# Tuning a minibinder against acyl-homoserine-lactone synthase

A phenylalanine sits among leucines and an alanine on a helix of *Pseudomonas* acyl-homoserine-lactone synthase, close to a strand available for backbone pairing. This surface was the target of a 69-residue minibinder.

Target sequence: MIQDLGRFRDRIFIGRLKWSIGDTQENAGVELDQFDVPNTSYVIARDASGNIVGCTRLLPTVKPFLMGDIFPELCAEGVPRNQHTWEISRGAALNINNGRLAAELFDLSLRFALAQGAINVVAVVTCSLERYFKLRGFDCVRLGTAVNYGRDLLVALSFSTEQFYSSRLRLDNS

Starting binder: MKEELRKIFLRLYDILKPYLDGDDDDKYTIDFYAWKEEGRYYGSISIVKYDKDDDDERKRAIFYIIFSL

Predicted structure:
Amino acid sequence: MIQDLGRFRDRIFIGRLKWSIGDTQENAGVELDQFDVPNTSYVIARDASGNIVGCTRLLPTVKPFLMGDIFPELCAEGVPRNQHTWEISRGAALNINNGRLAAELFDLSLRFALAQGAINVVAVVTCSLERYFKLRGFDCVRLGTAVNYGRDLLVALSFSTEQFYSSRLRLDNS
Amino acid sequence: MKEELRKIFLRLYDILKPYLDGDDDDKYTIDFYAWKEEGRYYGSISIVKYDKDDDDERKRAIFYIIFSL
Repeated sequence: MIQDLGRFRDRIFIGRLKWSIGDTQENAGVELDQFDVPNTSYVIARDASGNIVGCTRLLPTVKPFLMGDIFPELCAEGVPRNQHTWEISRGAALNINNGRLAAELFDLSLRFALAQGAINVVAVVTCSLERYFKLRGFDCVRLGTAVNYGRDLLVALSFSTEQFYSSRLRLDNS
Repeated sequence: MKEELRKIFLRLYDILKPYLDGDDDDKYTIDFYAWKEEGRYYGSISIVKYDKDDDDERKRAIFYIIFSL
């Protein structure tokens, strides 16, 4: 599972997108980083043949996470670290289902984070990906200004999970 | 099964049901798995959605949510 996921991520982030975030694990054709630990959560999409076609990674902000440890400068009001905030990172999707796979993975990821108690989910994204999410109706705000990292203009976003609340959650049935 | 894992599964079902039910014509399966490995409790959800756009009920994608306590 994890090695197959690392090979998919290597193909997307190293091969196609040419992201140059320094990692030593890239050398084996497998893209994993220090946040890919045994208790990391993932959402994975496979096709009917069993090939991975998309993924996201979810990290609680009370433990080490990508935005907080690598990109703290993107947060104008400080890094959000609390039990009600989770992070999505390493989101990738092949262009299938009329380009809707990325939105489906993100929707499922936000719902999983909500089930874990998240009120907000944060992510470091390109401005192009920010536009993609806004056009698809995701409720998000910037945590700071966009910053140029080589060829990529990156911004930190916070997504609300409020749109996914059930009546049971609104009635506080815990 | 560990009570904490059970609570997460119940919350996940409540949160996922509106997404899965979508249009009345949508079809899906959902399976919940729990196991213990090397002293750690794991949970996963497997979701299969069927593509109805082509007049055939064929799988479009299989989604897995995988986590541990």

All structures and binding outcomes here were computed predictions, not measurements.

The binder's first helix lay against that phenylalanine, Phe112, and its neighbours Arg111 and Ala115. Its third strand paired with target Tyr42, Ile44 and Arg46. Each trial made substitutions in the reference, the best binder so far, and was compared with it.

## Trial 1

The substitutions p.Ile8Val, p.Ile47His and p.Phe67Gln altered the first helix, second strand and third strand, respectively. Ile8 had grazed target Ala115 and Gln116, Ile47 had grazed target Leu108, and Phe67 had rested on target Phe112. The variant ranked far worse. No reliable binding arrangement emerged, possibly because polar groups suited this hydrophobic surface poorly.

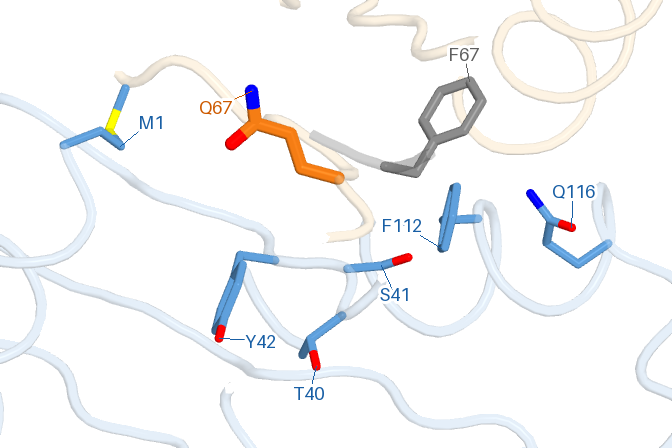
Substitution p.Phe67Gln, overlaid on the reference pose near target Phe112, with the old side chain gray, the new orange and target residues blue. The close-ups each come from a single predicted structure, whose polar contacts are dashed; the text counts only contacts that most of the models share.

## Trial 2

Next came p.Ile15Gln, p.Ile66Thr and p.Ser68Asn. Helical Ile15 had contacted target Arg111, Leu114, Ala115 and Leu169. Ile66 had touched target Met1, and Ser68 had brushed target Pro38 and Asn39. The modelled interaction got much weaker. All three replacements formed hydrogen bonds, but these probably could not repay the lost nonpolar packing.

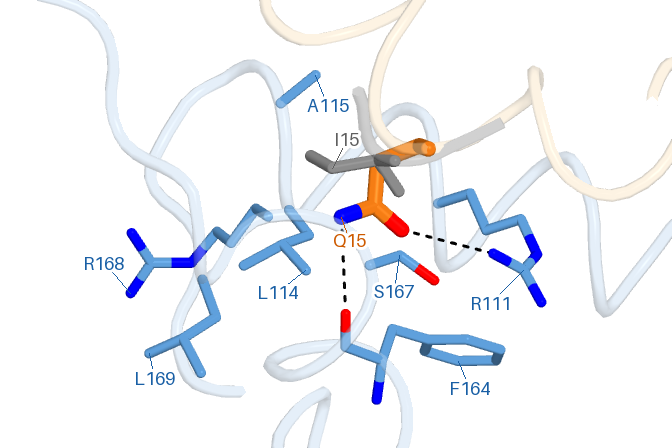
Substitution p.Ile15Gln among target Arg111, Leu114 and Phe164.

## Trial 3

This trial combined p.Ile47Arg, p.Arg60His and p.Phe63Met. Ile47 had skimmed target Leu108, Arg60 had formed a salt bridge with target Glu104, and Phe63 had nestled among target Ala45, Leu101, Glu104, Leu105 and Leu108. The set was predicted to diminish binding sharply. The binder could not be placed confidently; a charge beside the leucines and loss of the ring were plausible causes.

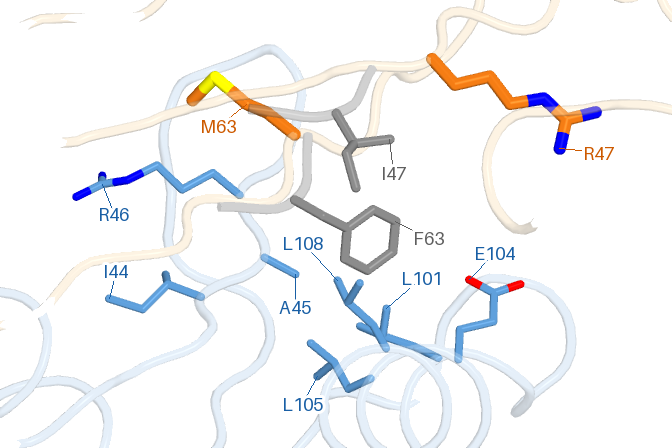
Substitutions p.Phe63Met and p.Ile47Arg near target Leu101, Leu105 and Leu108.

## Trial 4

Two side chains grew through p.Leu12Phe and p.Ala61Leu. Helical Leu12 had touched target Phe112 and Ala115, while third-strand Ala61 had scarcely reached target Arg46. The pair was expected to enhance affinity, and this variant became the reference. Phe12 additionally reached target Leu108 and Arg111, and Leu61 met target Asp47 and Ile96. Fuller packing probably helped, though neither substitution was tested alone.

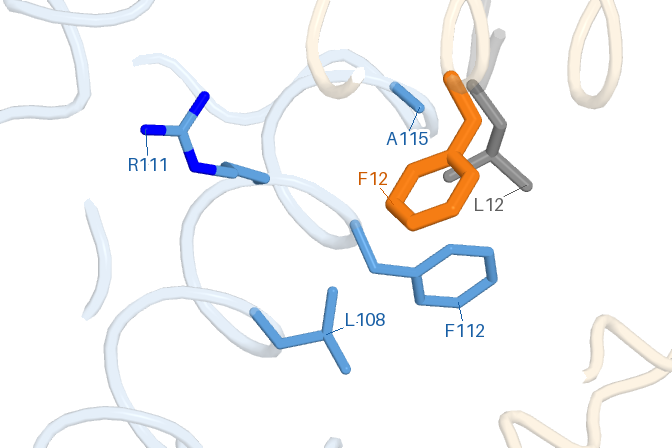
Substitution p.Leu12Phe beside target Leu108, Arg111, Phe112 and Ala115.

## Trial 5

Here p.Ile15Met, p.Tyr64Glu and p.Phe67Leu replaced residues that had lain against target Leu114, Arg46 and Phe112, respectively. The result was expected to be a much weaker binder. Glu64 formed a salt bridge with target Arg46, but Met15 missed target Leu169 and Leu67 missed target Ser41. Lost packing may have outweighed the new charge pair.

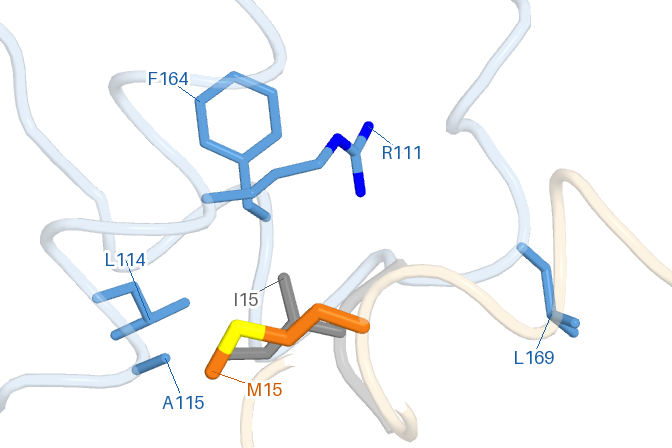
Substitution p.Ile15Met with target Arg111, Leu114 and Leu169.

## Trial 6

The substitutions were p.Gly22Glu, p.Lys59Ile and p.Ile62Thr. Gly22 and Lys59 had lacked steady target contacts, while Ile62 had paired with the backbone of target Arg46. The modelled interaction got stronger, and all three entered the reference. Third-strand Ile59 now touched target Ile96, although binder Leu61 lost its packing. Thr62 kept the backbone pairing, and Glu22 made no steady contact. The new hydrophobic contact offered one possible explanation.

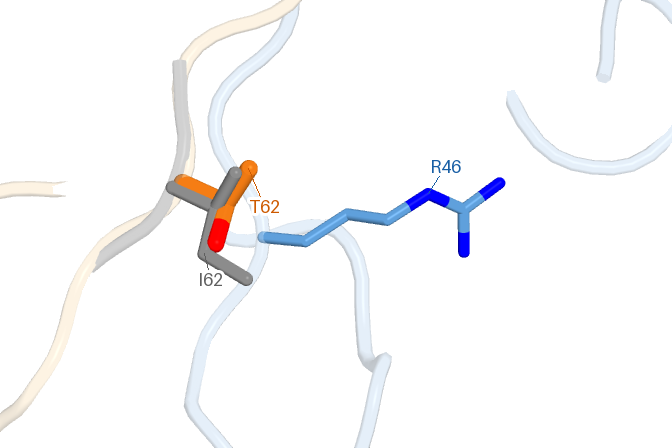
Substitution p.Ile62Thr beside target Arg46.

## Trial 7

On the helix, p.Phe12Leu and p.Ile15Leu changed two residues that had both touched target Arg111 and Ala115. This variant ranked worse. Leu15 kept the isoleucine's partners, but Leu12 no longer reached target Arg111, suggesting that the ring had filled the space better.

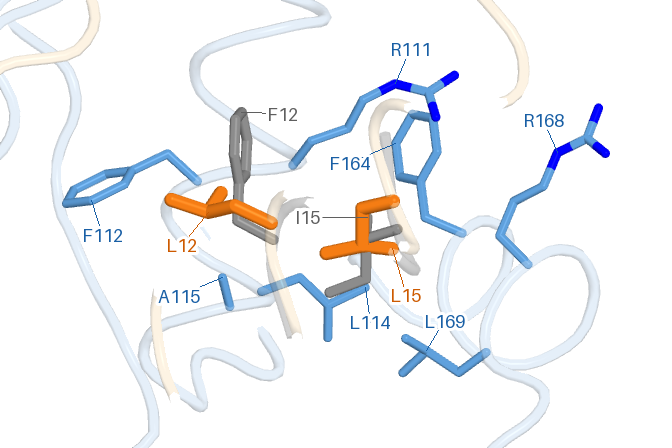
Substitutions p.Ile15Leu and p.Phe12Leu against target Arg111, Phe112 and Ala115.

## Trial 8

This trial joined p.Ile15Leu, p.Phe63Trp and p.Tyr64Glu, at positions contacting the target's Leu114, leucine cluster and Arg46, respectively. The combination was expected to reduce affinity. Leu15 added target Tyr165 and Glu64 paired with the charge of target Arg46, but Trp63 retained only target Ala45 and Leu108. The larger ring perhaps fitted poorly.

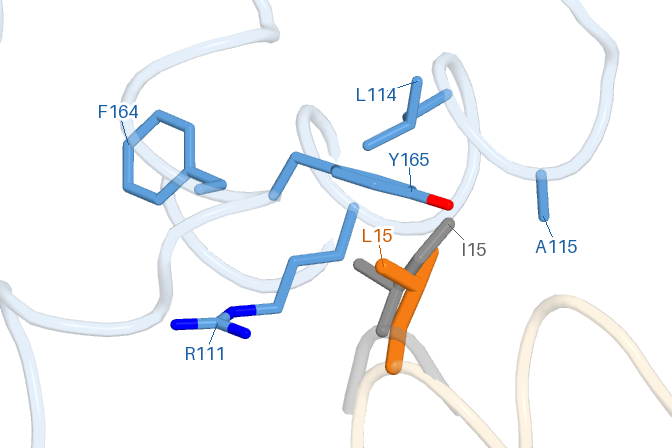
Substitution p.Ile15Leu near target Leu114 and Tyr165.

## Trial 9

Three conservative substitutions followed: p.Ile15Leu, p.Tyr19Phe and p.Lys49Arg. Ile15 and Tyr19 had both leaned on target Arg111, while Lys49 had just reached target Glu104. They were predicted to diminish binding. Phe19 and Arg49 both engaged target Glu104, the latter through a salt bridge, while binder Phe63 lost it. These contacts did not clearly explain the decline.

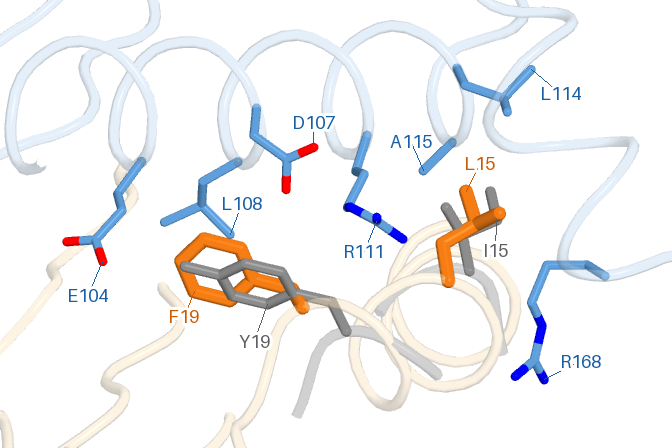
Substitutions p.Ile15Leu and p.Tyr19Phe with target Glu104, Leu108 and Arg111.

## Trial 10

The variant carried p.Pro18Ser, p.Tyr19Phe and p.Tyr64Glu. Pro18 had lacked a steady partner, Tyr19 had touched target Asp107, Leu108 and Arg111, and Tyr64 had covered target Arg46. It ranked far worse. Ser18 gained target Arg111, but Phe19 lost target Asp107, Glu64 kept only its backbone pairing, and binder Phe12 left target Arg111 and Phe112. The binder's helix may have shifted.

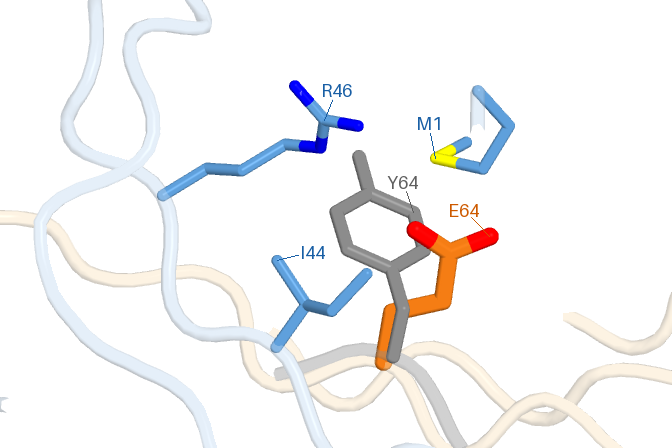
Substitution p.Tyr64Glu near target Ile44 and Arg46.

## Trial 11

Next were p.Ile8Arg, p.Thr62Val and p.Ile66Asp. Ile8 had grazed the target helix, while Thr62 and Ile66 had paired with the target strand, Ile66 also touching target Met1. A weaker binder was expected. Arg8 hydrogen-bonded to target Gln116 and the strand pairing survived, but Asp66 lost target Met1, suggesting that side-chain packing mattered too.

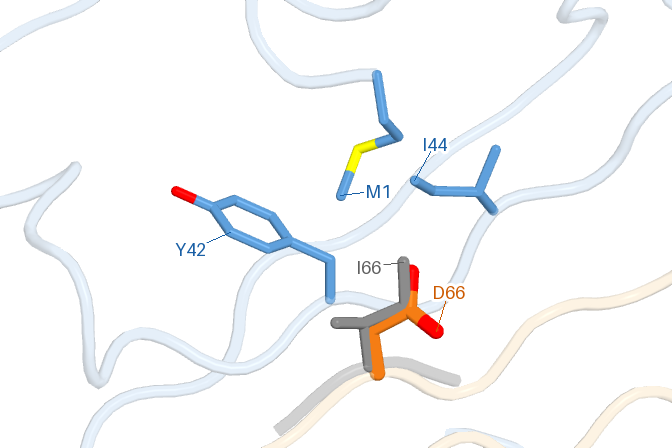
Substitution p.Ile66Asp beside target Met1, Tyr42 and Ile44.

## Trial 12

This trial introduced p.Phe12His, p.Tyr42Asp and p.Ile65Ala. Phe12 and Ile65 had both contacted target Phe112, and the binder's Tyr42 had brushed target Pro38. The modelled interaction became far weaker. His12 traded packing against target Arg111 for a hydrogen bond to target Gln116, and Ala65 lost target Val43. A thinner hydrophobic interface was the likely cost.

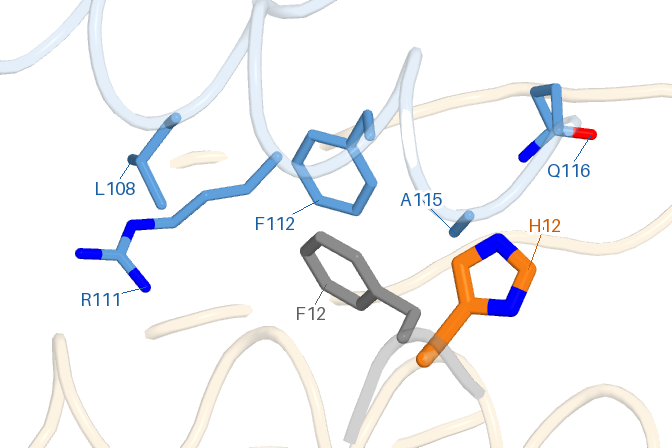
Substitution p.Phe12His among target Arg111, Phe112 and Gln116.

## Trial 13

The substitutions were p.Asp14Pro, p.Leu61Pro and p.Phe63His. Asp14 had hydrogen-bonded to target Ser166, Leu61 had made only glancing contacts, and Phe63 had occupied the target's leucine cluster. Together they were expected to reduce affinity greatly. Pro14 lost the hydrogen bond, Pro61 met target Val53, and His63 kept only target Leu105 and Leu108. Proline, lacking a backbone amide hydrogen, may also have disturbed helix and strand.

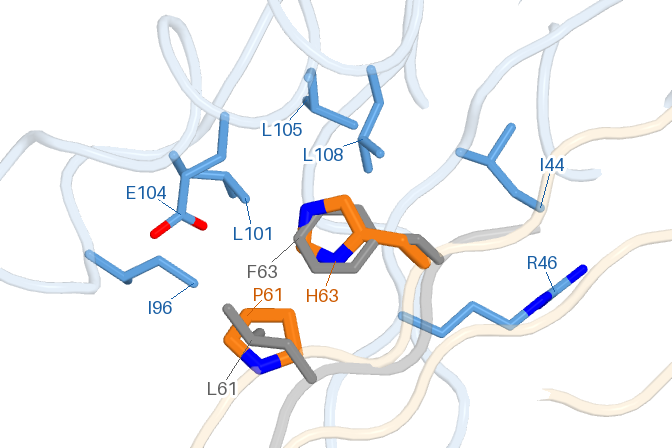
Substitutions p.Phe63His and p.Leu61Pro near target Leu101, Leu105 and Leu108.

## Trial 14

Here p.Ile8Leu, p.Phe12Arg and p.Arg60Phe came together. Ile8 had skimmed the target helix, Phe12 had pressed against it, and Arg60 had paired with the backbone of target Ala48. The design ranked much worse. Leu8 made no steady contact, Arg12 left target Phe112 and hydrogen-bonded to target Ala115 and Gln116, and Phe60 exchanged target Ala48 for Asn97. Charge probably suited binder position 12 poorly.

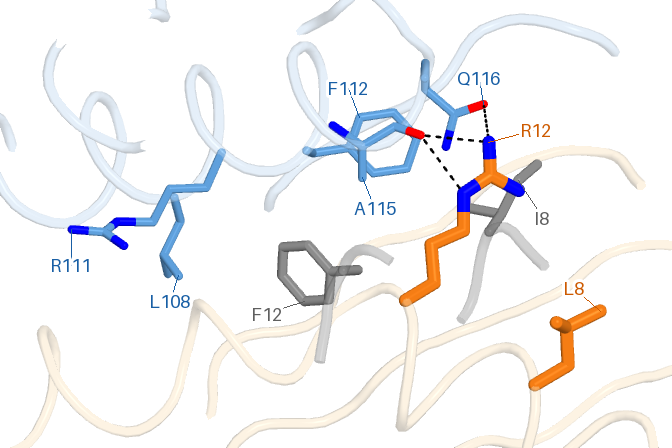
Substitutions p.Phe12Arg and p.Ile8Leu with target Phe112, Ala115 and Gln116.

## Trial 15

This trial paired p.Ile15Leu with p.Val48Pro. Ile15 had contacted target Arg111, Leu114 and Ala115, whereas Val48 had lacked a steady target partner. The pair was predicted to diminish binding severely. Leu15 kept those contacts and added target Tyr165, but binder Ile45 lost target Phe112. Pro48 may have acted indirectly, distorting the second strand.

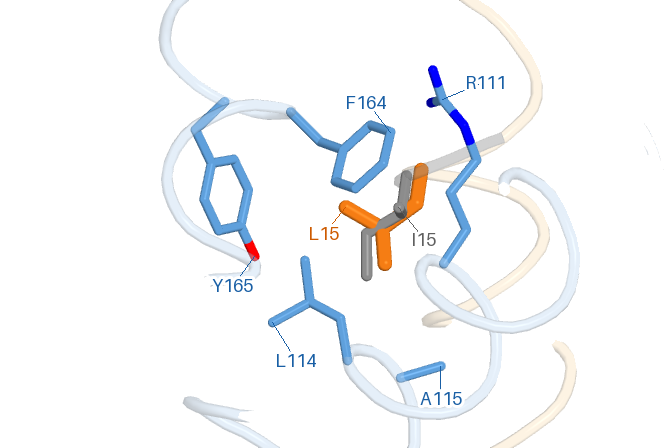
Substitution p.Ile15Leu beside target Arg111, Ala115 and Tyr165.

## Trial 16

The variant combined p.Arg11Tyr, p.Ile47Asp and p.Arg60Met. Arg11 had hydrogen-bonded to target Ala115, Ile47 had grazed target Leu108, and Arg60 had paired with target Ala48. It was expected to be a far weaker binder. No dependable complex was obtained, as in both other trials with a polar residue at binder position 47, although none isolated that change.

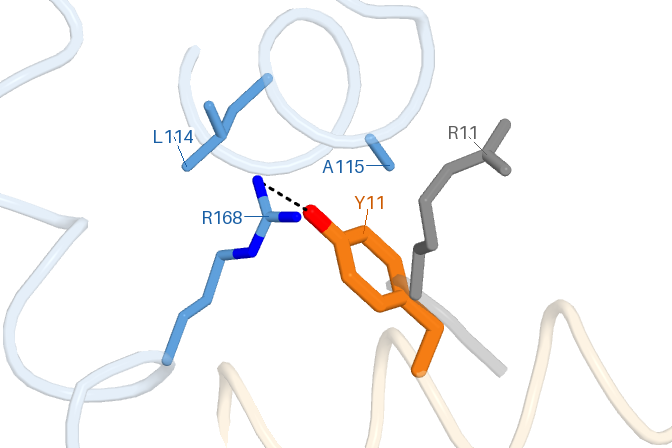
Substitution p.Arg11Tyr near target Leu114, Ala115 and Arg168.

## What the predictions favored

The best design came from trial 6 and ranked better than the start. It carried p.Leu12Phe, p.Gly22Glu, p.Lys59Ile, p.Ala61Leu and p.Ile62Thr.

Final binder: MKEELRKIFLRFYDILKPYLDEDDDDKYTIDFYAWKEEGRYYGSISIVKYDKDDDDERIRLTFYIIFSL

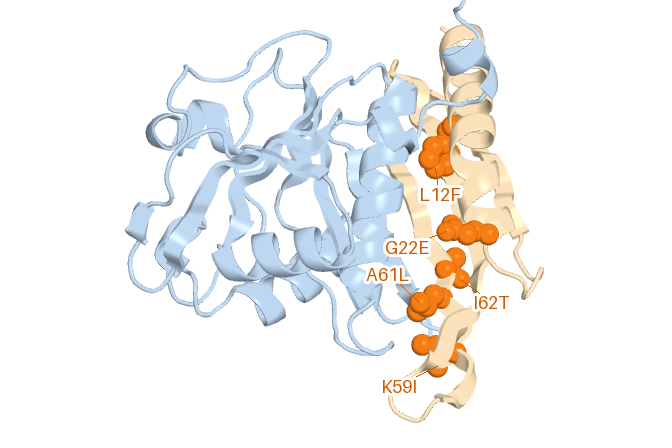
The final complex, with the target pale blue, the binder pale orange and side chains differing from the start as orange spheres.

Because substitutions always came in groups, preferences at single positions remained inferences. On the binder's helix, the predictions favored phenylalanine at 12 against target Phe112, isoleucine at 15 against target Leu114, and tyrosine at 19 beside target Arg111. Every variant replacing Ile15 ranked worse, even with leucine.

Along the third strand, they favored backbone pairing supported by hydrophobic side chains: Ile59 on target Ile96, Phe63 in the target's leucine cluster, Tyr64 over target Arg46, Ile66 on target Met1, and Ile65 and Phe67 around target Phe112. The second strand added Ile45 against that same ring and a salt bridge from Asp51 to target Arg100.

The predictions disfavored variants with new prolines in the helix or strands, or with polar replacements at binder positions 12, 15, 47 and 63 to 67. Extra hydrogen bonds, or salt bridges to target Arg46 or Glu104, did not rescue designs that gave up nonpolar packing.